# Reading an antibody interface with RepC

A glutamate on a helix of RepC, a replication initiation protein from Rhizobium, places a negative charge right beside a phenylalanine ring. What should an antibody bring to such a surface? We follow mutations in an antibody Fv, comparing each variant with the current lead. All structures here are computed, and every outcome is a prediction judged at the interface rather than a measurement.

Target sequence: SLNAGDLGTACPDAMEFIGDVRSDRDLIMGVSRMRGAFGVSASGWEEATREIGALCASATLVYVVQMQTRPAPGSDPIKNAGGYFRAMVRLIKAGQVDLPREIFKMKTVHL

Starting Fv: VH: QVQLVQSGAEVKKPGASVKVSCKASGYDFTDGAIVWVRQAPGQGLEWMGDLYPYVNVKFYSENFKGRVTMTRDTSTSTVYMELSSLRSEDTAVYYCARRLRDSRILDHWGQGTLVTVSS VL: DIQMTQSPSSLSASVGDRVTITCQASQDIYNKLSWYQQKPGKAPKLLIYYADSLEDGVPSRFSGSGSGQDYTLTISSLQPEDFATYYCLQTQYIPRTFGQGTKLEIK

Predicted starting complex, target first:
């Protein structure tokens, strides 16, 4: 499952924008303050948290921001973080993206 | 050596806009953020916003109600802060400061730009 | 939003005195607290970062301490060049917030 420590390791560049995270609450609070700068509206954020939960929505945005900041080798650049986030939320809700697995893959990219 | 050189003093009328520049040199301009801070006469320091040049991401203080716009020109390593709909209480010295990636500190500051708003 | 309460607002002291200035955050800021010195007409200058780390070139009479919500700047033996206004800044959270400042006057 997802936790703040795993995100910090996998997504170190994204942590620049939310500060130190020592709990799930820190993560959710930090991400909710960051979201607007990356094109996620208040209503879009509320919908995402309702659909996949606050922790998962937070982890999703952290992942998207990390990919925009330092994309995995061979990946297309993310041009619109807000749009990508909304697409990811839909895929996660549909069971078509395994977010913990994608986060695990990010750990190996930084080696 | 790191330098942040700001544009010169400006005198404006209420309702106008001002655009202050901050030219960075001596380090990788794309590393970290440029932070804007202002100080009204006899008052304390007030955070206005952060701009991250590498991703062109901005965080603005709500105290300015959307009147602040920050931009950057990577070809000249310059950041701009524009404050619109000026009021007399916007009279202040405006500083830019550097915050390196993974750093939480403002280790280098520009010399300041005095903006005077008077009729 | 994080409130930073700095005490005292002003202070008079003699050369050689030990001076203590405090800064209290409205919640834990995880030691993301820095101290700045500002002399009239000049930009602020970084003194202490991460609560207790001394910036290069800053005299060792300056020190910082604290954690959680409570932070302290200490000048162990006040010098004439230390009259200035001192600010704390928290950078754990957005918005970034300064304390209101402490004006230190030398008797």
């Amino acid at each position: 499952s997802l936790n703040a420590g795993d995100l910090g390791t996998a997504c170190p560049d994204a942590m620049e924008f939310i500060g130190d995270v020592r709990s799930d609450r820190d993560l959710i609070m930090g991400v909710s303050r960051m979201r607007g700068a990356f094109g996620v509206s208040a209503s879009g954020w509320e919908e995402a948290t309702r659909e996949i939960g606050a922790l998962c929505a937070s982890a999703t945005l952290v992942y998207v921001v990390q990919m925009q900041t330092r994309p995995a080798p061979g990946s297309d650049p993310i041009k619109n973080a807000g749009g990508y986030f909304r697409a990811m939320v839909r895929l996660i809700k549909a069971g078509q993206v395994d977010l913990p697995r994608e986060i695990f893959k990010m750990k190996t990219v930084h080696l | 050596q790191v330098q942040l050189v700001q544009s010169g003093a400006e005198v404006k009328k209420p309702g106008a806009s001002v655009k202050v520049s901050c030219k960075a040199s001596g380090y990788d301009f794309t590393d970290g953020a440029i932070v804007w801070v202002r100080q009204a006469p006899g008052q304390g320091l007030e955070w206005m916003g952060d701009l991250y040049p590498y991703v062109n991401v901005k965080f603005y203080s709500e105290n300015f109600k959307g009147r602040v716009t920050m931009t950057r020109d990577t070809s000249t390593s310059t950041v701009y802060m524009e404050l619109s709909s000026l009021r007399s209480e916007d009279t202040a010295v405006y500083y830019c400061a550097r915050r390196l990636r993974d750093s939480r500190i403002l280790d280098h500051w520009g010399q300041g730009t005095l903006v005077t708003v008077s009729s | 939003d994080i409130q930073m309460t700095q005490s005292p607002s002003s202070l008079s002291a003699s050369v050689g005195d030990r001076v203590t200035i405090t800064c209290q955050a409205s919640q834990d800021i995880y030691n993301k607290l820095s101290w700045y010195q500002q002399k009239p007409g000049k930009a602020p200058k970084l003194l202490i970062y991460y609560a207790d780390s001394l910036e290069d070139g800053v005299p060792s009479r300056f020190s910082g301490s604290g954690s959680g919500q409570d932070y302290t700047l200490t000048i162990s033996s006040l010098q004439p060049e230390d009259f200035a206004t001192y600010y704390c800044l928290q950078t754990q959270y957005i918005p970034r917030t300064f304390g209101q400042g402490t004006k230190l006057e030398i008797k």

Numbering runs sequentially along each chain. Antibody residues carry VH or VL, and all others belong to RepC.

## VH F59Y + R99G + L100Y

Problem: What happens when CDR-H2 gains a hydroxyl while CDR-H3 loses a charge and gains a ring?

Solution: This variant is a far poorer predicted binder. Originally, VH Phe59 rests against Phe17, Met34 and Ala37, while VH Arg99 forms a salt bridge with Glu16, which VH Leu100 only grazes. Glycine cannot keep that bridge, but no reliable binding geometry emerges to explain the loss.

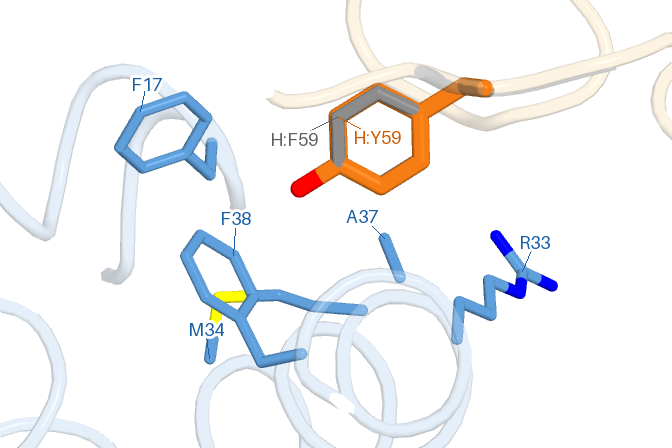
VH F59Y overlaid on the earlier pose near Phe17, Met34 and Ala37, with the old side chain gray, the new orange and target residues blue. Only one of the repeated predictions is pictured each time, with dashes for its possible hydrogen bonds; only those that persist from model to model count as bonds in the text.

## VH R99K + R101H + VL K32A

Problem: Can lysine, histidine and alanine stand in for these basic residues?

Solution: Together they are predicted to impair binding severely, leaving the pose uncertain. In the current lead, VH Arg99 pairs with Glu16, VH Arg101 with Asp13 and VL Lys32 with Asp20. Only the new lysine is dependably charged, so this acidic patch probably loses partners.

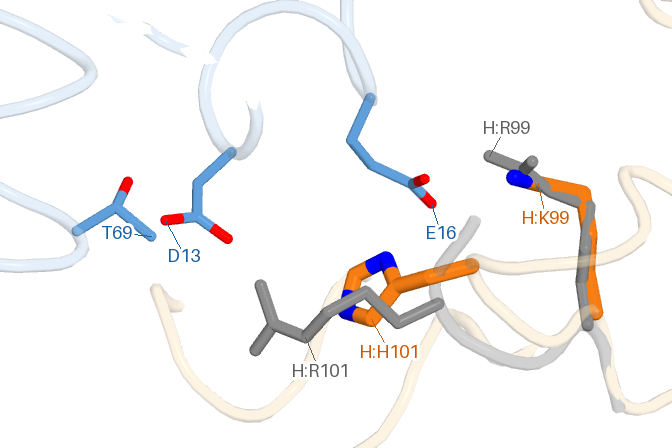
VH R99K + R101H overlaid on the earlier pose near Asp13 and Glu16.

## VH F59M + R101N + VL K32Y

Problem: What if a ring becomes flexible methionine and the other positions turn neutral?

Solution: The mutations are predicted to destabilize the complex greatly. No trustworthy pose results, but asparagine and tyrosine cannot reproduce the salt bridges to Asp13 and Asp20. Methionine's own effect beside Phe17 cannot be separated out.

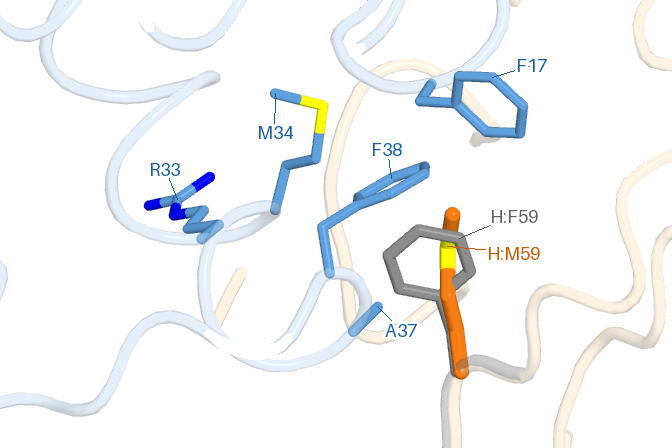
VH F59M overlaid on the earlier pose near Phe17, Met34 and Ala37.

## VH F59R + VL Y93F + I94Y

Problem: How does arginine in CDR-H2 combine with new aromatics in CDR-L3?

Solution: We get a much poorer predicted binder that cannot be placed with confidence. Beforehand, VL Tyr93 and VL Ile94 only skim the surface around Arg33. Putting a charge into the hydrophobic patch beneath VH Phe59 is a plausible cost, though it is not tested alone.

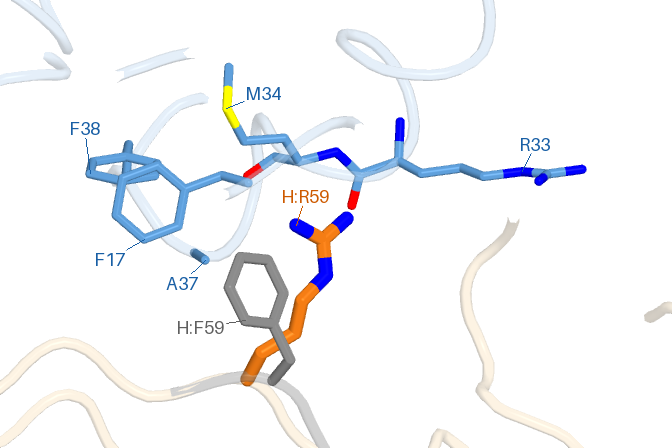
VH F59R overlaid on the earlier pose near Phe17, Arg33 and Met34.

## VH I105V

Problem: Does trimming one carbon from a CDR-H3 side chain matter?

Solution: It is predicted to improve binding, and this variant becomes the current lead. Neither isoleucine nor valine keeps contact with RepC. Elsewhere, VH Tyr52 gains a hydrogen bond to Glu16 and VH Val55 meets Gln68, although VH Arg101 nears the like-charged Arg70. The loop may settle differently, but direct contacts do not explain the gain.

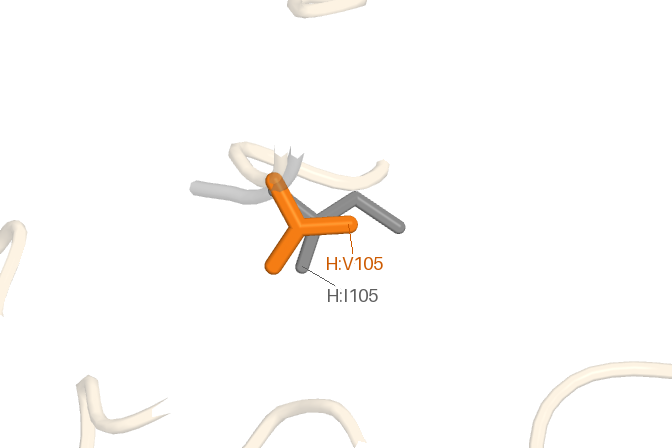
VH I105V, with the old binder overlaid on the new pose and no target residue close enough to draw.

## VH Y52K

Problem: Can lysine replace this CDR-H2 tyrosine?

Solution: The swap is predicted to impair binding sharply, and no dependable pose remains. VH Tyr52 hydrogen-bonds to Glu16 and lies against both Glu16 and Phe17. A complementary charge apparently cannot substitute for the fit of that ring.

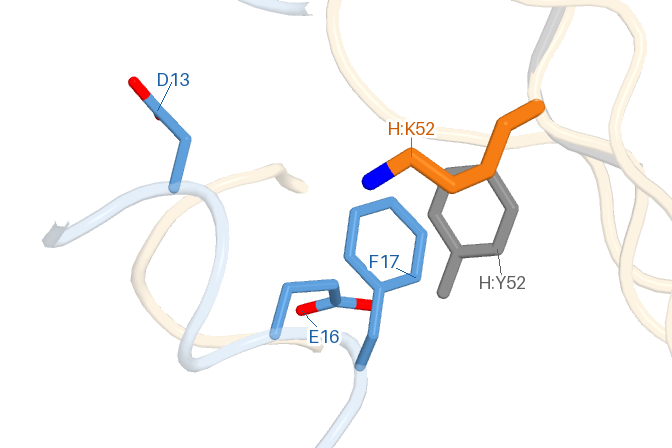
VH Y52K overlaid on the earlier pose near Glu16 and Phe17.

## VH V55Y + R101K + R104K

Problem: What follows from a larger CDR-H2 residue and lysines in CDR-H3?

Solution: The variant is a poorer predicted binder, and its pose shifts. VH Tyr55 trades valine's Gln68 contact for Phe17 and a hydrogen bond to Asp13. VH Lys101 keeps the Asp13 salt bridge, but VH Lys104 loses arginine's bridge to Glu16, and VH Tyr52 loses its hydrogen bond there. A looser hold on Glu16 may outweigh the gains.

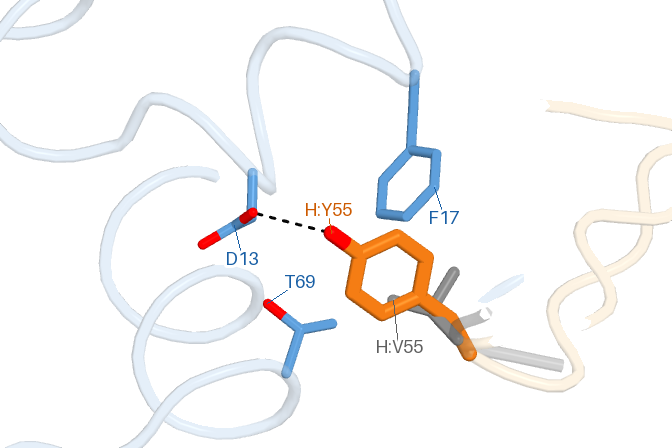
VH V55Y near Asp13, Phe17 and Thr69, with the old binder overlaid on the new pose.

## VH Y52W

Problem: What about a bigger aromatic at VH position 52?

Solution: Tryptophan is predicted to destabilize the complex severely, with no convincing pose. Since lysine also fares badly, the space beside Glu16 and Phe17 seems to suit tyrosine's particular size and shape.

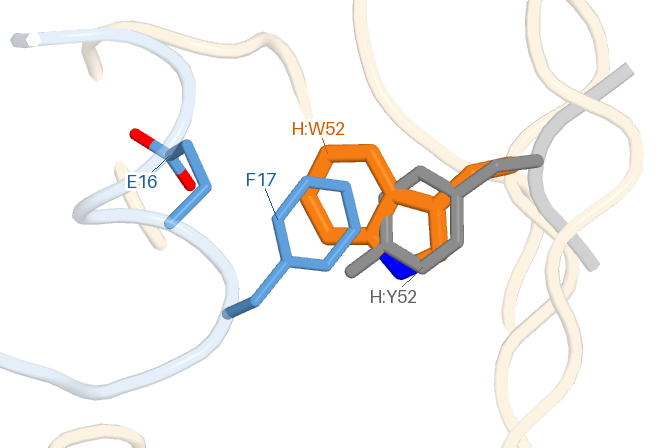
VH Y52W beside Glu16 and Phe17.

## VH R99H + VL D28W + Q92H

Problem: How do rings fare in place of these polar side chains?

Solution: They give a far poorer predicted binder of uncertain placement. Mostly neutral histidine probably forfeits the Glu16 salt bridge. Also replaced are VL Gln92, which lies along Gly19 and hydrogen-bonds to the Asp20 backbone, and VL Asp28, which brushes Arg22. Any of these changes could contribute.

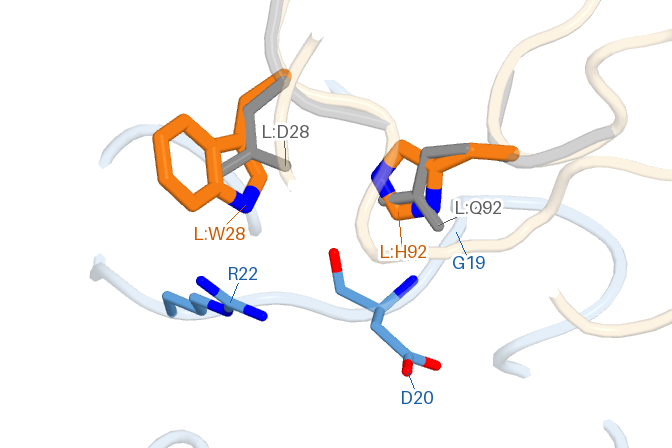
VL D28W + Q92H overlaid on the earlier pose near Gly19, Asp20 and Arg22.

## VH R99T

Problem: What does a short, neutral residue do here on its own?

Solution: It is predicted to impair binding greatly. Arginine's salt bridge to Glu16 disappears, and threonine makes no lasting contact. VH Asp102 gains a backbone hydrogen bond to Glu16 but brings its negative charge close too. This suggests that Glu16 needs a positive partner with reach.

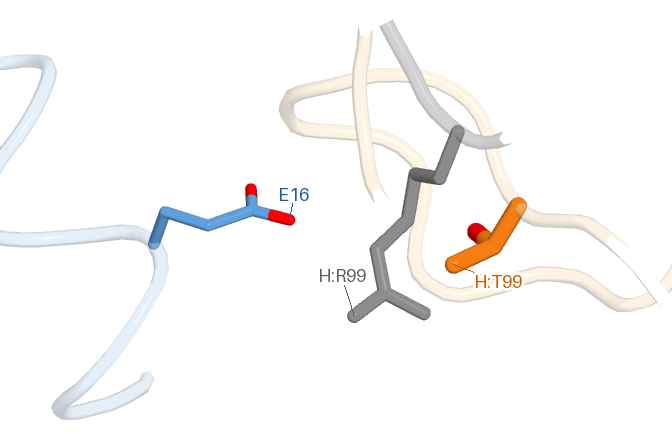
VH R99T beside Glu16.

## VH K58G + R101A + VL D28S

Problem: What if these charged side chains all shrink?

Solution: The set is predicted to destabilize the complex strongly, and the pose is unresolved. VH Lys58 and VL Asp28 make only glancing contacts beforehand, so losing the bridge from VH Arg101 to Asp13 is the likeliest cause. Glycine might also loosen CDR-H2.

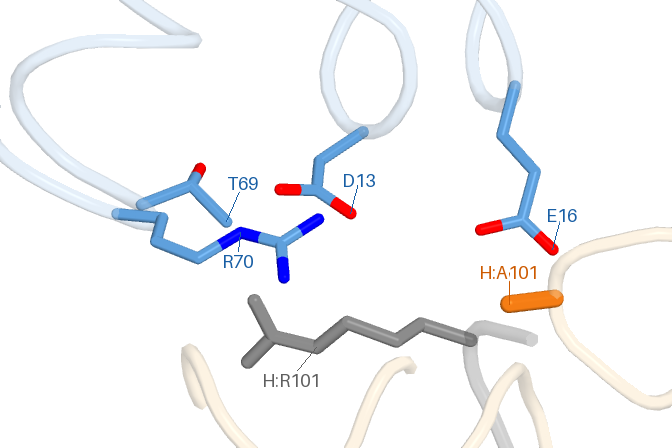
VH R101A near Asp13, Glu16 and Arg70.

## VH R99T + D102G + VL Y30F

Problem: How does that threonine behave when a nearby acid and a CDR-L1 hydroxyl also go?

Solution: The result is a poorer predicted binder, though by less than with VH R99T alone. The Glu16 salt bridge is again missing, but VH Gly102 hydrogen-bonds to Glu16 through the backbone and removes a negative charge near Asp13. VL Phe30 gives up tyrosine's hydrogen bond to Asp26 and lies against Asp20 and Arg22. Either added mutation could soften the loss.

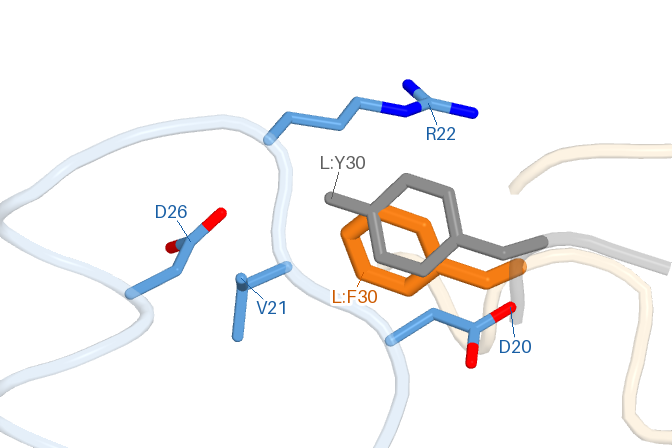
VL Y30F near Asp20, Arg22 and Asp26.

## VH R101D

Problem: What does reversing this CDR-H3 charge do?

Solution: It is predicted to impair binding drastically, with no reliable pose. VH Arg101 sits near Arg70 but pairs with Asp13, which aspartate would repel. The acidic neighbour appears to set the preferred charge.

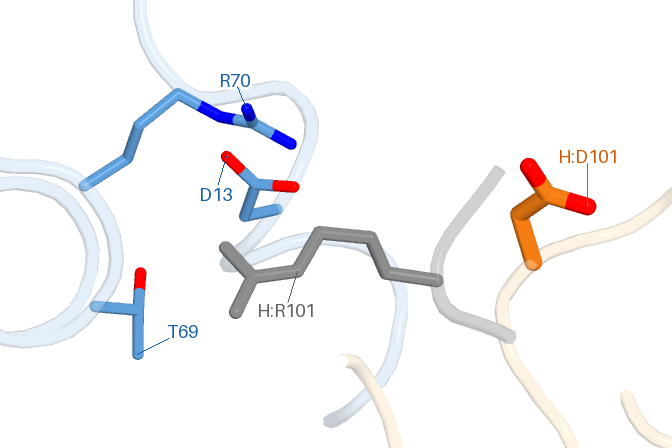
VH R101D overlaid on the earlier pose near Asp13 and Arg70.

## VH Y54H + F59Y + R101Y

Problem: Do polar aromatics suit these positions?

Solution: This combination is a much poorer predicted binder, and its geometry is doubtful. In the current lead, VH Tyr54 touches Thr69 and VH Phe59 covers Phe17 and Ala37. Both change while the Asp13 salt bridge loses its arginine, so we cannot single out a cause.

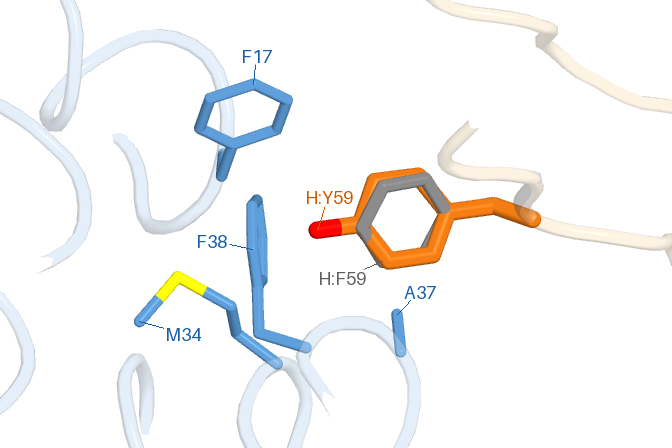
VH F59Y overlaid on the earlier pose near Phe17, Met34 and Ala37.

## VH Y52K + Y54Q + V55Q

Problem: What if CDR-H2 presents flexible, polar side chains?

Solution: They are predicted to destabilize the complex greatly, leaving no credible pose. The original residues cover Glu16, Phe17, Gln68 and Thr69. VH Y52K alone already causes a large predicted loss, so we learn little about the glutamines.

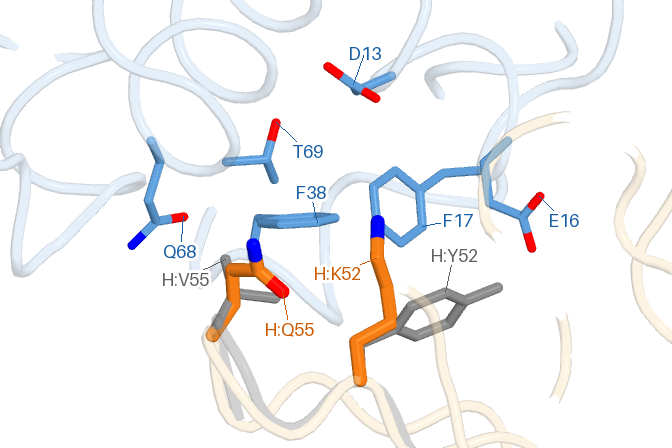
VH Y52K + V55Q overlaid on the earlier pose near Glu16, Phe17, Gln68 and Thr69.

## VH V55I + R99K + VL I94F

Problem: How do larger hydrophobic residues combine with lysine in CDR-H3?

Solution: This variant is a far better predicted binder and becomes the current lead. Where isoleucine hardly reaches, VL Phe94 presses against Phe17 and makes a backbone hydrogen bond with Arg33. VH Lys99 preserves the Glu16 salt bridge, VH Ile55 touches Thr69, and VH Phe59 regains Met34, although VH Tyr54 leaves Thr69. Fuller hydrophobic packing with charge pairing intact is a reasonable explanation, but credit belongs to the set.

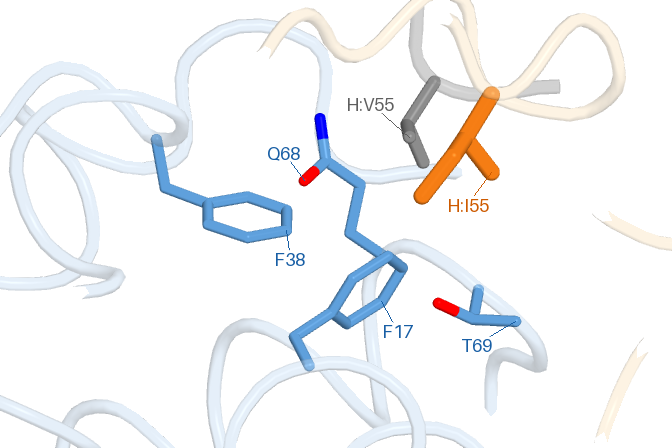
VH V55I near Phe17, Phe38, Gln68 and Thr69.

## VL Y93F

Problem: Does this CDR-L3 hydroxyl matter?

Solution: Predicted binding is essentially unchanged, so the current lead keeps tyrosine. VL Tyr93 now rests on Met29 and Arg33, whereas phenylalanine merely grazes Asp26. The contacts do not explain why losing that packing costs so little.

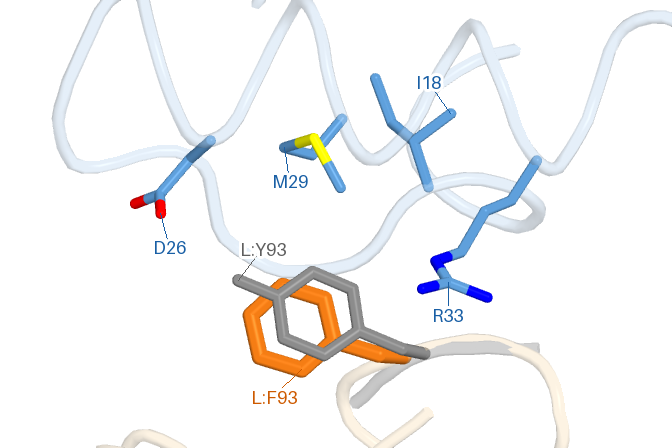
VL Y93F near Asp26, Met29 and Arg33.

## VH D28T + VL Y30F + Y93W

Problem: What about tryptophan there, with an acid removed from CDR-H1 and a hydroxyl from CDR-L1?

Solution: These mutations are predicted to improve binding and are carried forward. VL Trp93 retains Met29 and Arg33 and extends over Asp26 and Gly30, where the lack of a side chain may leave room for a broad ring. VL Phe30 keeps its packing without the Asp26 hydrogen bond, and VH position 28 has no stable contact before or after. Elsewhere, VL Asp28 gains a salt bridge to Arg22, while VH Tyr52 loses its hydrogen bond to Glu16. Wider coverage may help, though no variant isolates it.

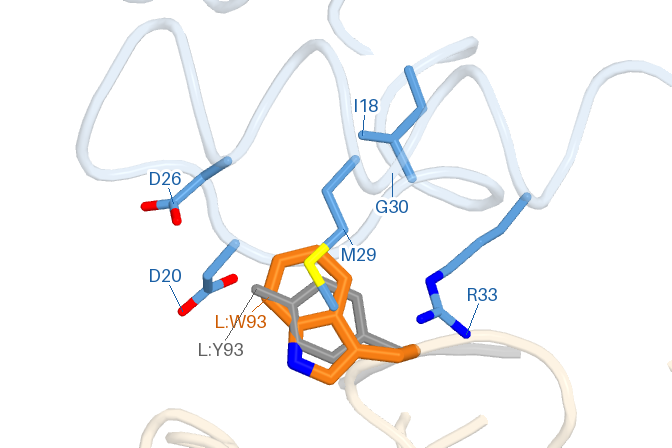
VL Y93W near Asp26, Met29, Gly30 and Arg33.

## What does RepC want from a binder?

The best design combines VH D28T + V55I + R99K + I105V with VL Y30F + Y93W + I94F. It is a far better predicted binder than the starting Fv, with a confidently modelled interface.

Final Fv: VH: QVQLVQSGAEVKKPGASVKVSCKASGYTFTDGAIVWVRQAPGQGLEWMGDLYPYINVKFYSENFKGRVTMTRDTSTSTVYMELSSLRSEDTAVYYCARKLRDSRVLDHWGQGTLVTVSS VL: DIQMTQSPSSLSASVGDRVTITCQASQDIFNKLSWYQQKPGKAPKLLIYYADSLEDGVPSRFSGSGSGQDYTLTISSLQPEDFATYYCLQTQWFPRTFGQGTKLEIK

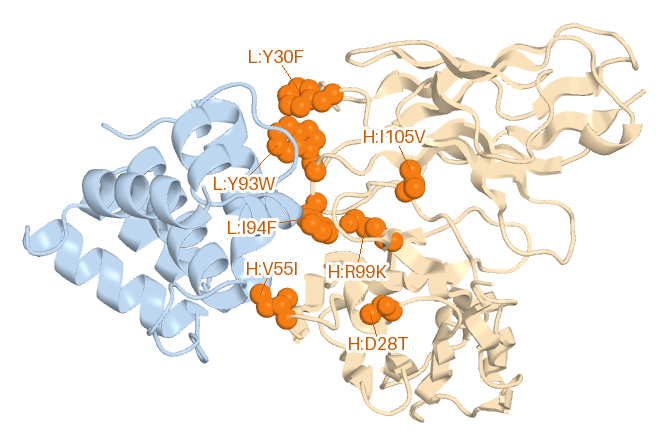
The final complex, with RepC pale blue, the antibody pale orange and side chains that differ from the start as orange spheres.

The predictions favor positive side chains facing RepC's acids: lysine or arginine at VH 99 for Glu16, arginine at VH 101 for Asp13, and lysine at VL 32 for Asp20. Single mutations support the need for charge at the VH positions, while VL 32 changes only in combinations. VH Arg104 and VL Gln92 add hydrogen bonds to the target's backbone.

Around these charges, the models favor well-fitted aromatics. VH Tyr52, VH Phe59 and VL Phe94 gather around Phe17, VL Trp93 covers the helix at Gly30, and VL Phe30 lies against Arg22. Compact hydrophobic residues at VH 55 and VH 57 meet Thr69 and Phe38, respectively.

The predictions argue against removing the charge at VH 99, reversing it at VH 101, or replacing VH Tyr52 with lysine or tryptophan. Every combination that replaces VH Phe59 or neutralizes VH Arg101 also fares badly. The favored designs keep the charge pairs intact and extend the packing beside them.